# Designing a minibinder against a Marinicella BolA family protein

The binder covers a surface of the target, a BolA family transcriptional regulator from Marinicella, where a helix lies beside an exposed strand edge. The helix presents a leucine, histidines and basic side chains, while the strand offers backbone hydrogen bonds. All structures and outcomes here are computed predictions, and none comes from an experiment.

Target sequence: MEPKIIEEKIKAHIDCDYIHVHSDDMRHYAATIVSPAFIGLNQLKRHRQIHQALGSVMGQEIHAMSIQAMTPDEYEQTHL

Starting binder, 71 residues: GGPYVELNDGYVLYFEQDEDDPKNATLHYEPKEYAEKNYPEEFERAKRIAVKKKEISTVEEAFDLLEKALQ

Computed backbone of the complex, before any changes:
Amino acid sequence: MEPKIIEEKIKAHIDCDYIHVHSDDMRHYAATIVSPAFIGLNQLKRHRQIHQALGSVMGQEIHAMSIQAMTPDEYEQTHL
Amino acid sequence: GGPYVELNDGYVLYFEQDEDDPKNATLHYEPKEYAEKNYPEEFERAKRIAVKKKEISTVEEAFDLLEKALQ
Repeated sequence: MEPKIIEEKIKAHIDCDYIHVHSDDMRHYAATIVSPAFIGLNQLKRHRQIHQALGSVMGQEIHAMSIQAMTPDEYEQTHL
Repeated sequence: GGPYVELNDGYVLYFEQDEDDPKNATLHYEPKEYAEKNYPEEFERAKRIAVKKKEISTVEEAFDLLEKALQ
């Protein structure tokens, strides 16, 4: 699955200030997602939303997924 | 490290936490063998807080158990 398709699936459910999905093999993916919707949510609640947005493609077309989920303020503090 | 959940289909769901920046956590969802090969130290640290008390058949069950393990 093209990483752009995964990005669009997430953006359809989650308002993203920034999203980047990377894969070298179209099976194993790494994602960085920055959203104001994560404000006030702990890490598990954020990732639960992302898994729900992707639904059935997780564990199917997406064979492995590693996800960072940050608020805009968190992203600004950790990316120079 | 942790917490860690193993699902019935052979997938694992676990956090890799940046010790220098706790806000910067990565959640991994992948086959167990992939985690052992690619993230051996992170995976071993996550197993310290393993949820293995019952069979886990869905991702929603896994997230429920992970939330309980953190609180």

The binder's third strand pairs with the target's edge, with binder L27 and Y29 making backbone hydrogen bonds to target I67 and M65. Its third helix covers target L44, R48 and H51. Each design adds edits to the best binder so far, called the reference.

## The loop contact and the charged helix face

The first design, Y11S with D21H and P31S, is predicted to be very harmful. In the reference, binder Y11 and P31 both rest on target H63, and the tyrosine also hydrogen-bonds to it, while D21 sits in a peripheral binder loop. The variant has no reliable pose, but serines are plausibly too small to hold that histidine.

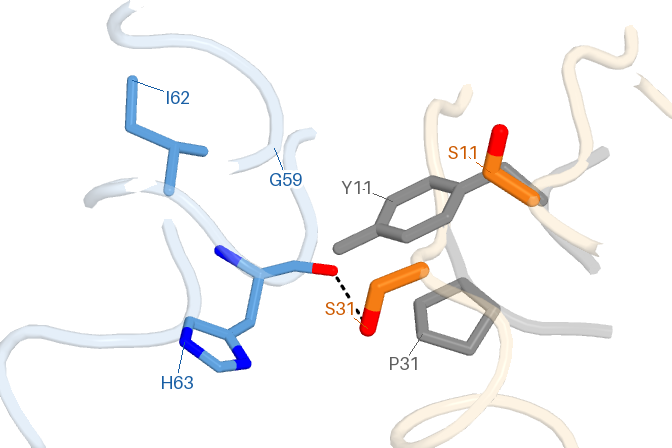
Y11S and P31S near target G59, I62 and H63, with old side chains gray, new ones orange and target residues blue. Throughout, dashed lines are the polar contacts of just the one model drawn; a bond that most other predictions lack is treated as absent in the text.

Combining L27R, L66N and E67F is computed to be strongly unfavorable. Binder L27 normally lies against target H47, and binder L66 and E67 against target L44, with the glutamate forming salt bridges to target K45 and R48. The variant cannot be placed confidently; adding a positive charge and removing a negative one probably suits this basic surface poorly.

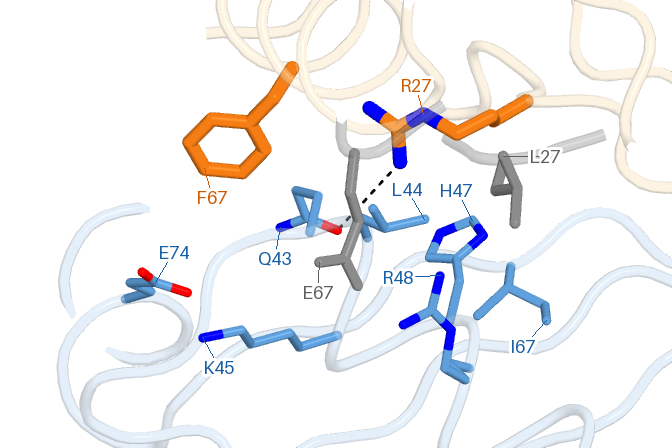
L27R and E67F beside target L44, K45, H47 and R48.

L13Q, E60I and D64M together are predicted to be severely harmful. Binder L13, on the second strand, only grazes target H51, but both helix acids pair with target R48. Hydrophobic replacements cannot form those salt bridges, which may be why no dependable pose emerges.

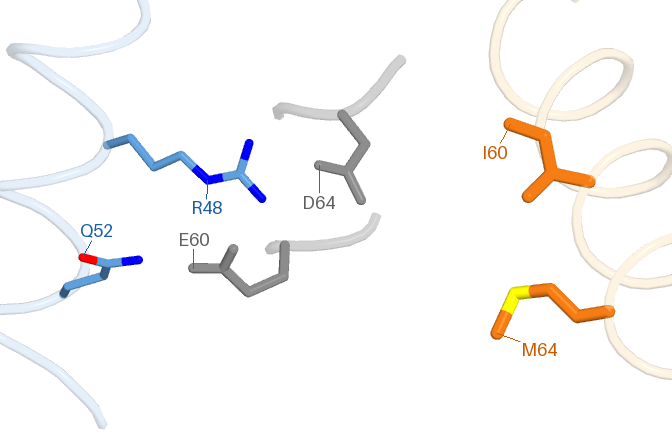
E60I and D64M, laid onto the reference pose, near target R48 and Q52.

## The paired strand and its neighbors

L27Q alone is predicted to be helpful, and it becomes the reference. The glutamine keeps the leucine's contact with target H47 and its backbone pairing, and adds a hydrogen bond to target H51. A neutral polar group seems to suit these histidines better than a hydrocarbon.

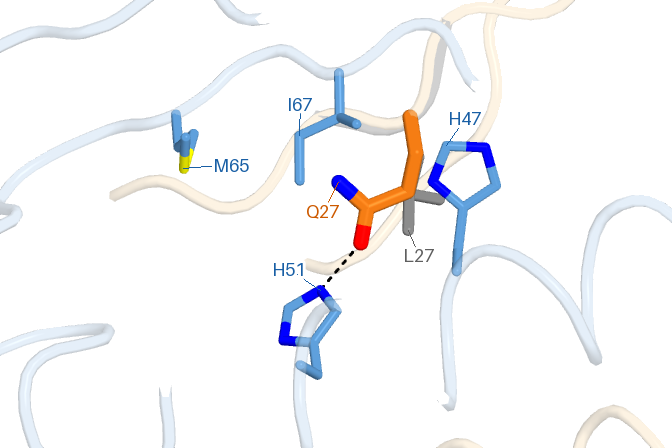
L27Q among target H47, H51, M65 and I67.

The next design, N24L with Y29I and E30G, is computed to be unfavorable. Binder L24 reaches from its loop to target E74, and binder I29 keeps the tyrosine's contacts with target H51 and M58 while adding packing on M65. The glycine, however, largely loses touch with target A64 and may loosen the strand.

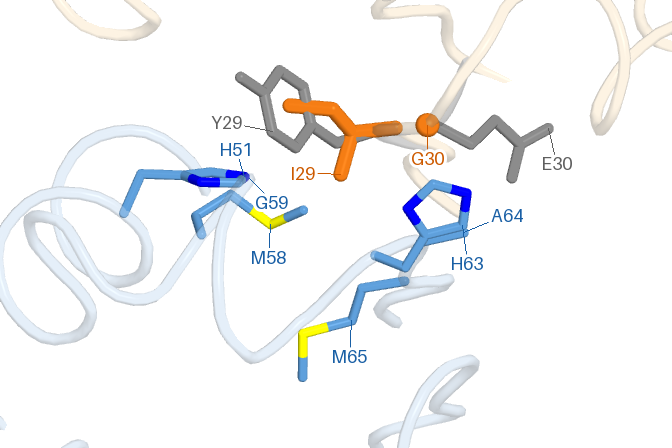
Y29I and E30G near target H51, M58, A64 and M65.

With K23E and Y39F as its partners, Y29I gives a design predicted to be very harmful. Binder I29 packs as it did last time, and loop position 39 still just brushes target S66. The new loop glutamate sits close to target E74, so repulsion may contribute.

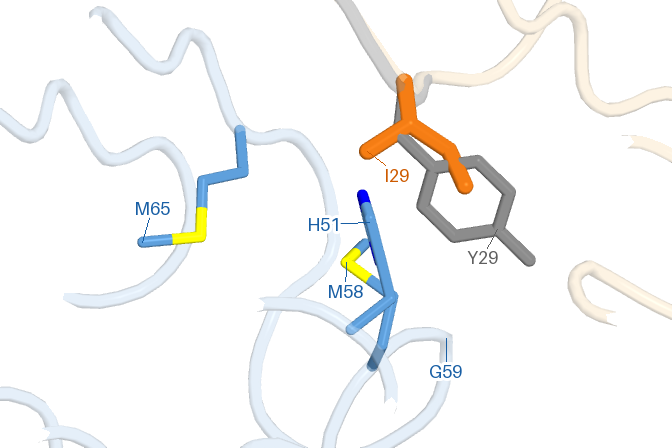
Y29I beside target H51, M58, G59 and M65.

By itself, N24L is predicted to be harmless, with no real gain, so the reference stays. The asparagine hardly reaches the target, whereas the leucine rests on target M70 and T78. This suggests that the earlier loss in its company came from Y29I, E30G or both.

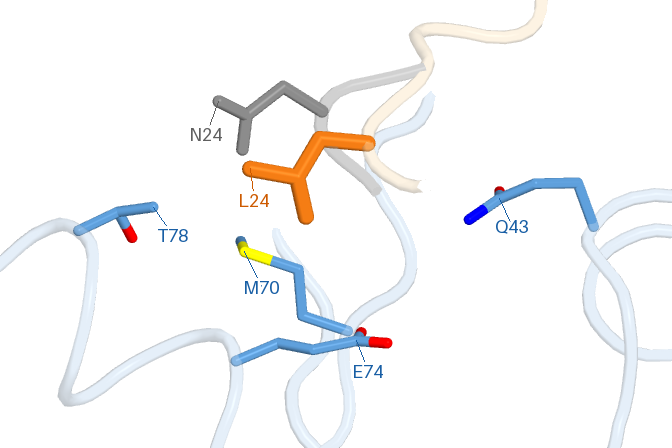
N24L near target M70, E74 and T78.

## Around the target helix

P22Q, F63L and E67L are computed to be strongly unfavorable as a set. Binder loop position 22 makes no lasting contact either way. Binder F63 spans target L44, H47, R48 and H51, whereas leucine reaches only R48, and E67L gives up the salt bridges to target K45 and R48. Either loss could matter.

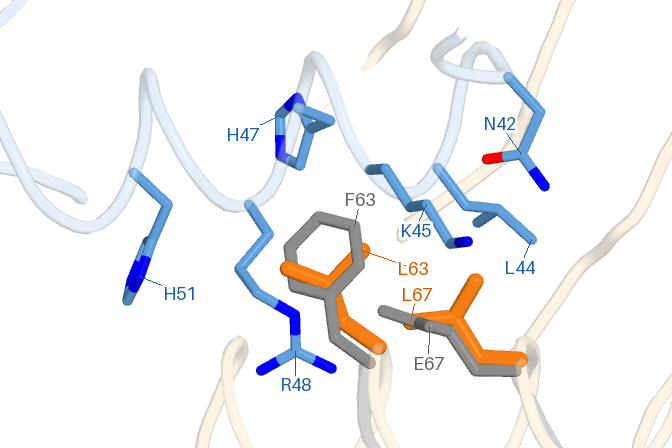
F63L and E67L against target L44, K45, H47, R48 and H51.

A design carrying K23T, Q27L and Y29W is predicted to be harmful. The threonine engages target Q43 and E74, and the tryptophan extends to target G59, I62 and A64, but binder Y11 and Y34 lose packing there. Q27L also removes the hydrogen bond to target H51, undoing a helpful edit.

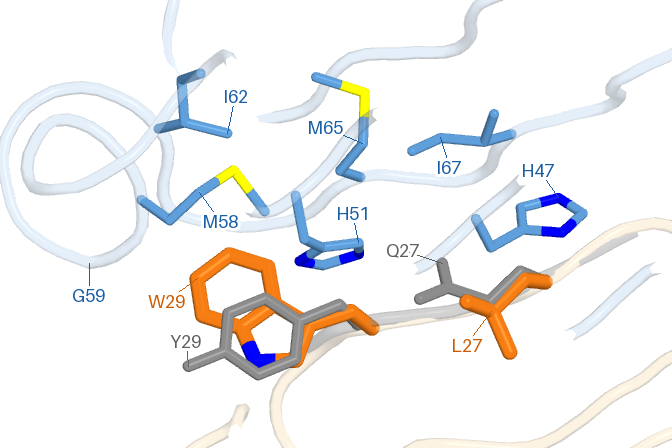
Y29W and Q27L near target H47, H51, M58 and I62.

N24L, A25W and Q27S together are computed to be favorable, and all three enter the reference. Binder L24 meets target M70, and the tryptophan, like the alanine before it, lies on target Q43. The serine hydrogen-bonds to target H47, where the glutamine bonded to target H51. Since N24L was neutral alone, the strand edits are likelier contributors, though neither is isolated.

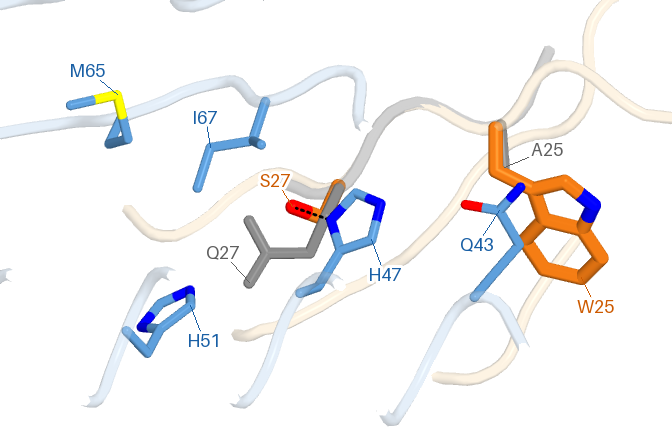
Q27S and A25W beside target Q43, H47 and H51.

## Aromatic contacts across the interface

The combination Y34F, E60K and L66A is predicted to be helpful and becomes the reference. On the binder's first helix, F34 keeps the tyrosine's packing on target H28 and A64, and binder A66 still touches target L44. The lysine forfeits the salt bridge to target R48 and the hydrogen bond to target Q52, while binder F63 gains a backbone hydrogen bond to that arginine. These contacts do not readily explain the gain.

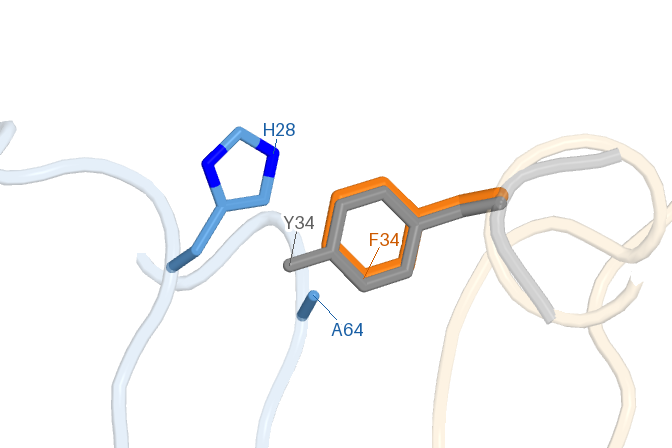
Y34F beside target H28 and A64.

F15H, Y29F and F34H are jointly predicted to be very harmful. On the binder's second strand, H15 trades packing on target H47 for a hydrogen bond, and binder S27 loses its own bond to that residue. Binder F29 keeps the tyrosine's contacts, while binder H34 lets go of target A64. The polar histidines therefore look the likelier culprits.

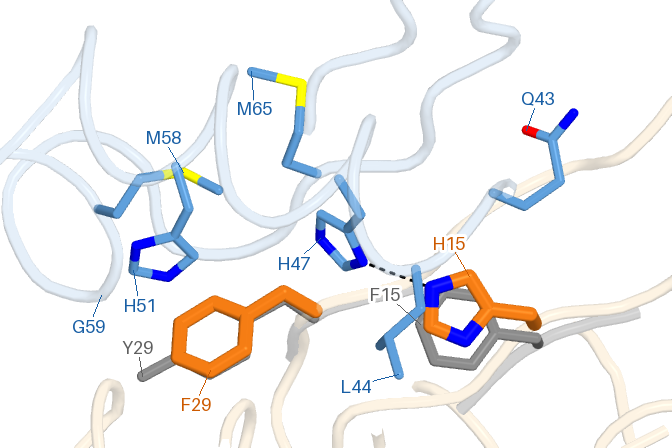
Y29F and F15H near target L44, H47, H51 and M58.

For Y11N with H28I and A66L, the effect is computed to be strongly unfavorable. The short asparagine loses the tyrosine's whole grip on target G59 and H63. Binder I28 mostly withdraws from target S66, and binder L66 meets target L44 as the alanine did. As in the first design, suspicion falls on losing binder Y11, without proof.

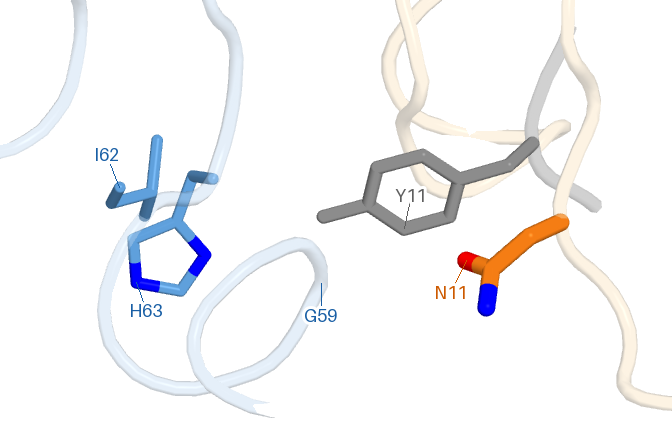
Y11N near target G59, I62 and H63.

F34P, V59A and F63Y make a design predicted to be severely harmful. It has no trustworthy pose, so the reasons are conjecture. Proline may distort the helix that covers target H28 and A64, alanine offers target H51 less surface than valine, and the added hydroxyl may crowd the target helix.

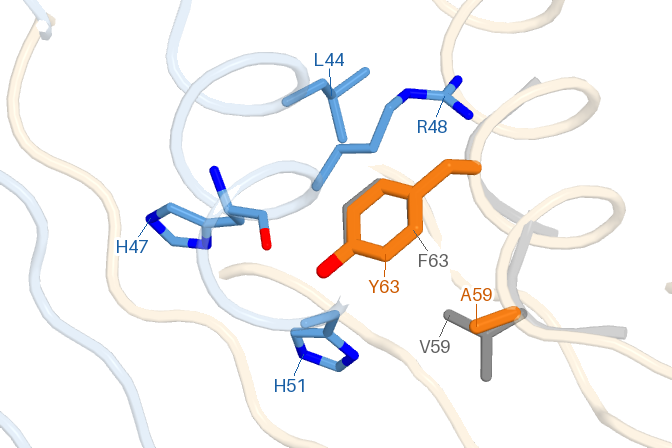
F63Y and V59A near target L44, H47, R48 and H51.

## The histidines along the strand

The single edit S27D is computed to be strongly unfavorable. The aspartate keeps the serine's contacts and adds a hydrogen bond to target H51 and packing on target I67, so contacts alone do not explain the loss. Partly burying a charge probably costs more than those interactions repay.

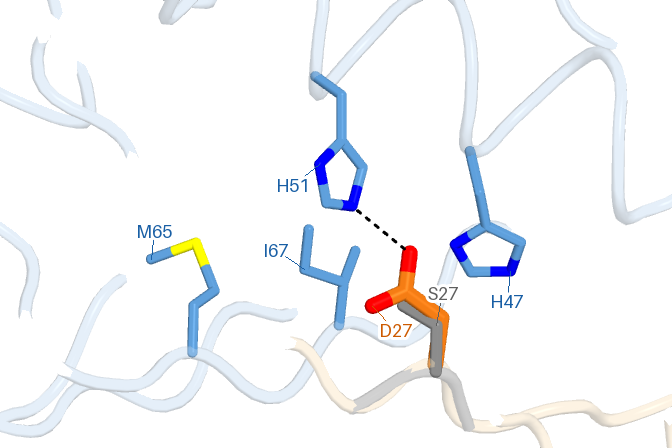
S27D among target H47, H51, M65 and I67.

Together, E30D, P31N and V59A are predicted to be very harmful. The original residues lie against target A64, H63 and H51, respectively. The variant finds no convincing pose, perhaps because shorter or more polar side chains weaken that packing.

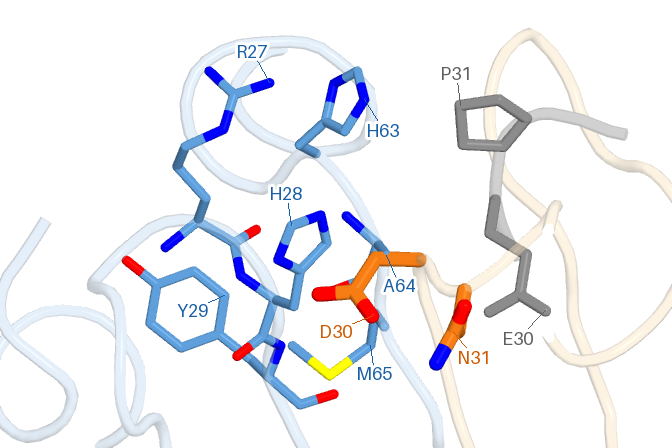
E30D and P31N, laid onto the reference pose, near target H28, H63 and A64.

## What the target surface favors

The best design carries N24L, A25W, Q27S (originally L27), Y34F, E60K and L66A. It is predicted to be far better than the start, and its interface is modelled with confidence.

Final binder: GGPYVELNDGYVLYFEQDEDDPKLWTSHYEPKEFAEKNYPEEFERAKRIAVKKKEISTVKEAFDLAEKALQ

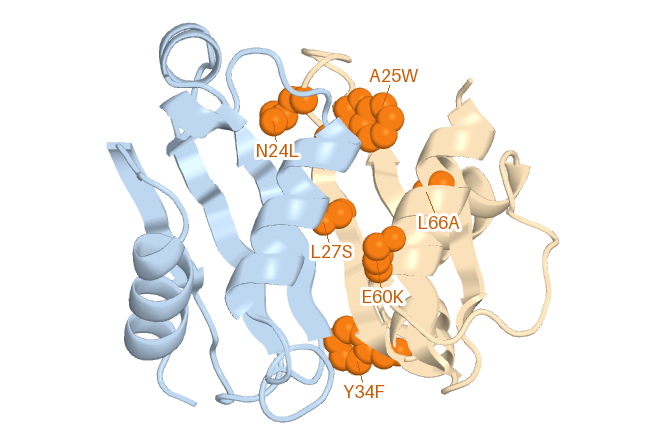
The final complex, with the target pale blue, the binder pale orange and side chains that differ from the start as orange spheres.

The predictions favor a binder strand paired with target M65 and I67, with a neutral hydrogen-bonding side chain, glutamine or serine, at binder position 27 beside target H47 and H51. Single edits speak most clearly here: glutamine beats leucine, and aspartate falls far below serine.

The remaining preferences rest mostly on combined edits. They favor binder Y11 and P31 around target H63, binder F15 and F63 against the target helix, binder Y29 on target H51 and M58, and phenylalanine or tyrosine at binder position 34 over target H28 and A64. Acids at binder positions 64 and 67 complement target K45 and R48, while the acid at 60 appears dispensable and position 24 accepts asparagine or leucine. The predictions argue against a charge at binder position 27, an acid near target E74, and smaller or more polar replacements for the aromatic anchors.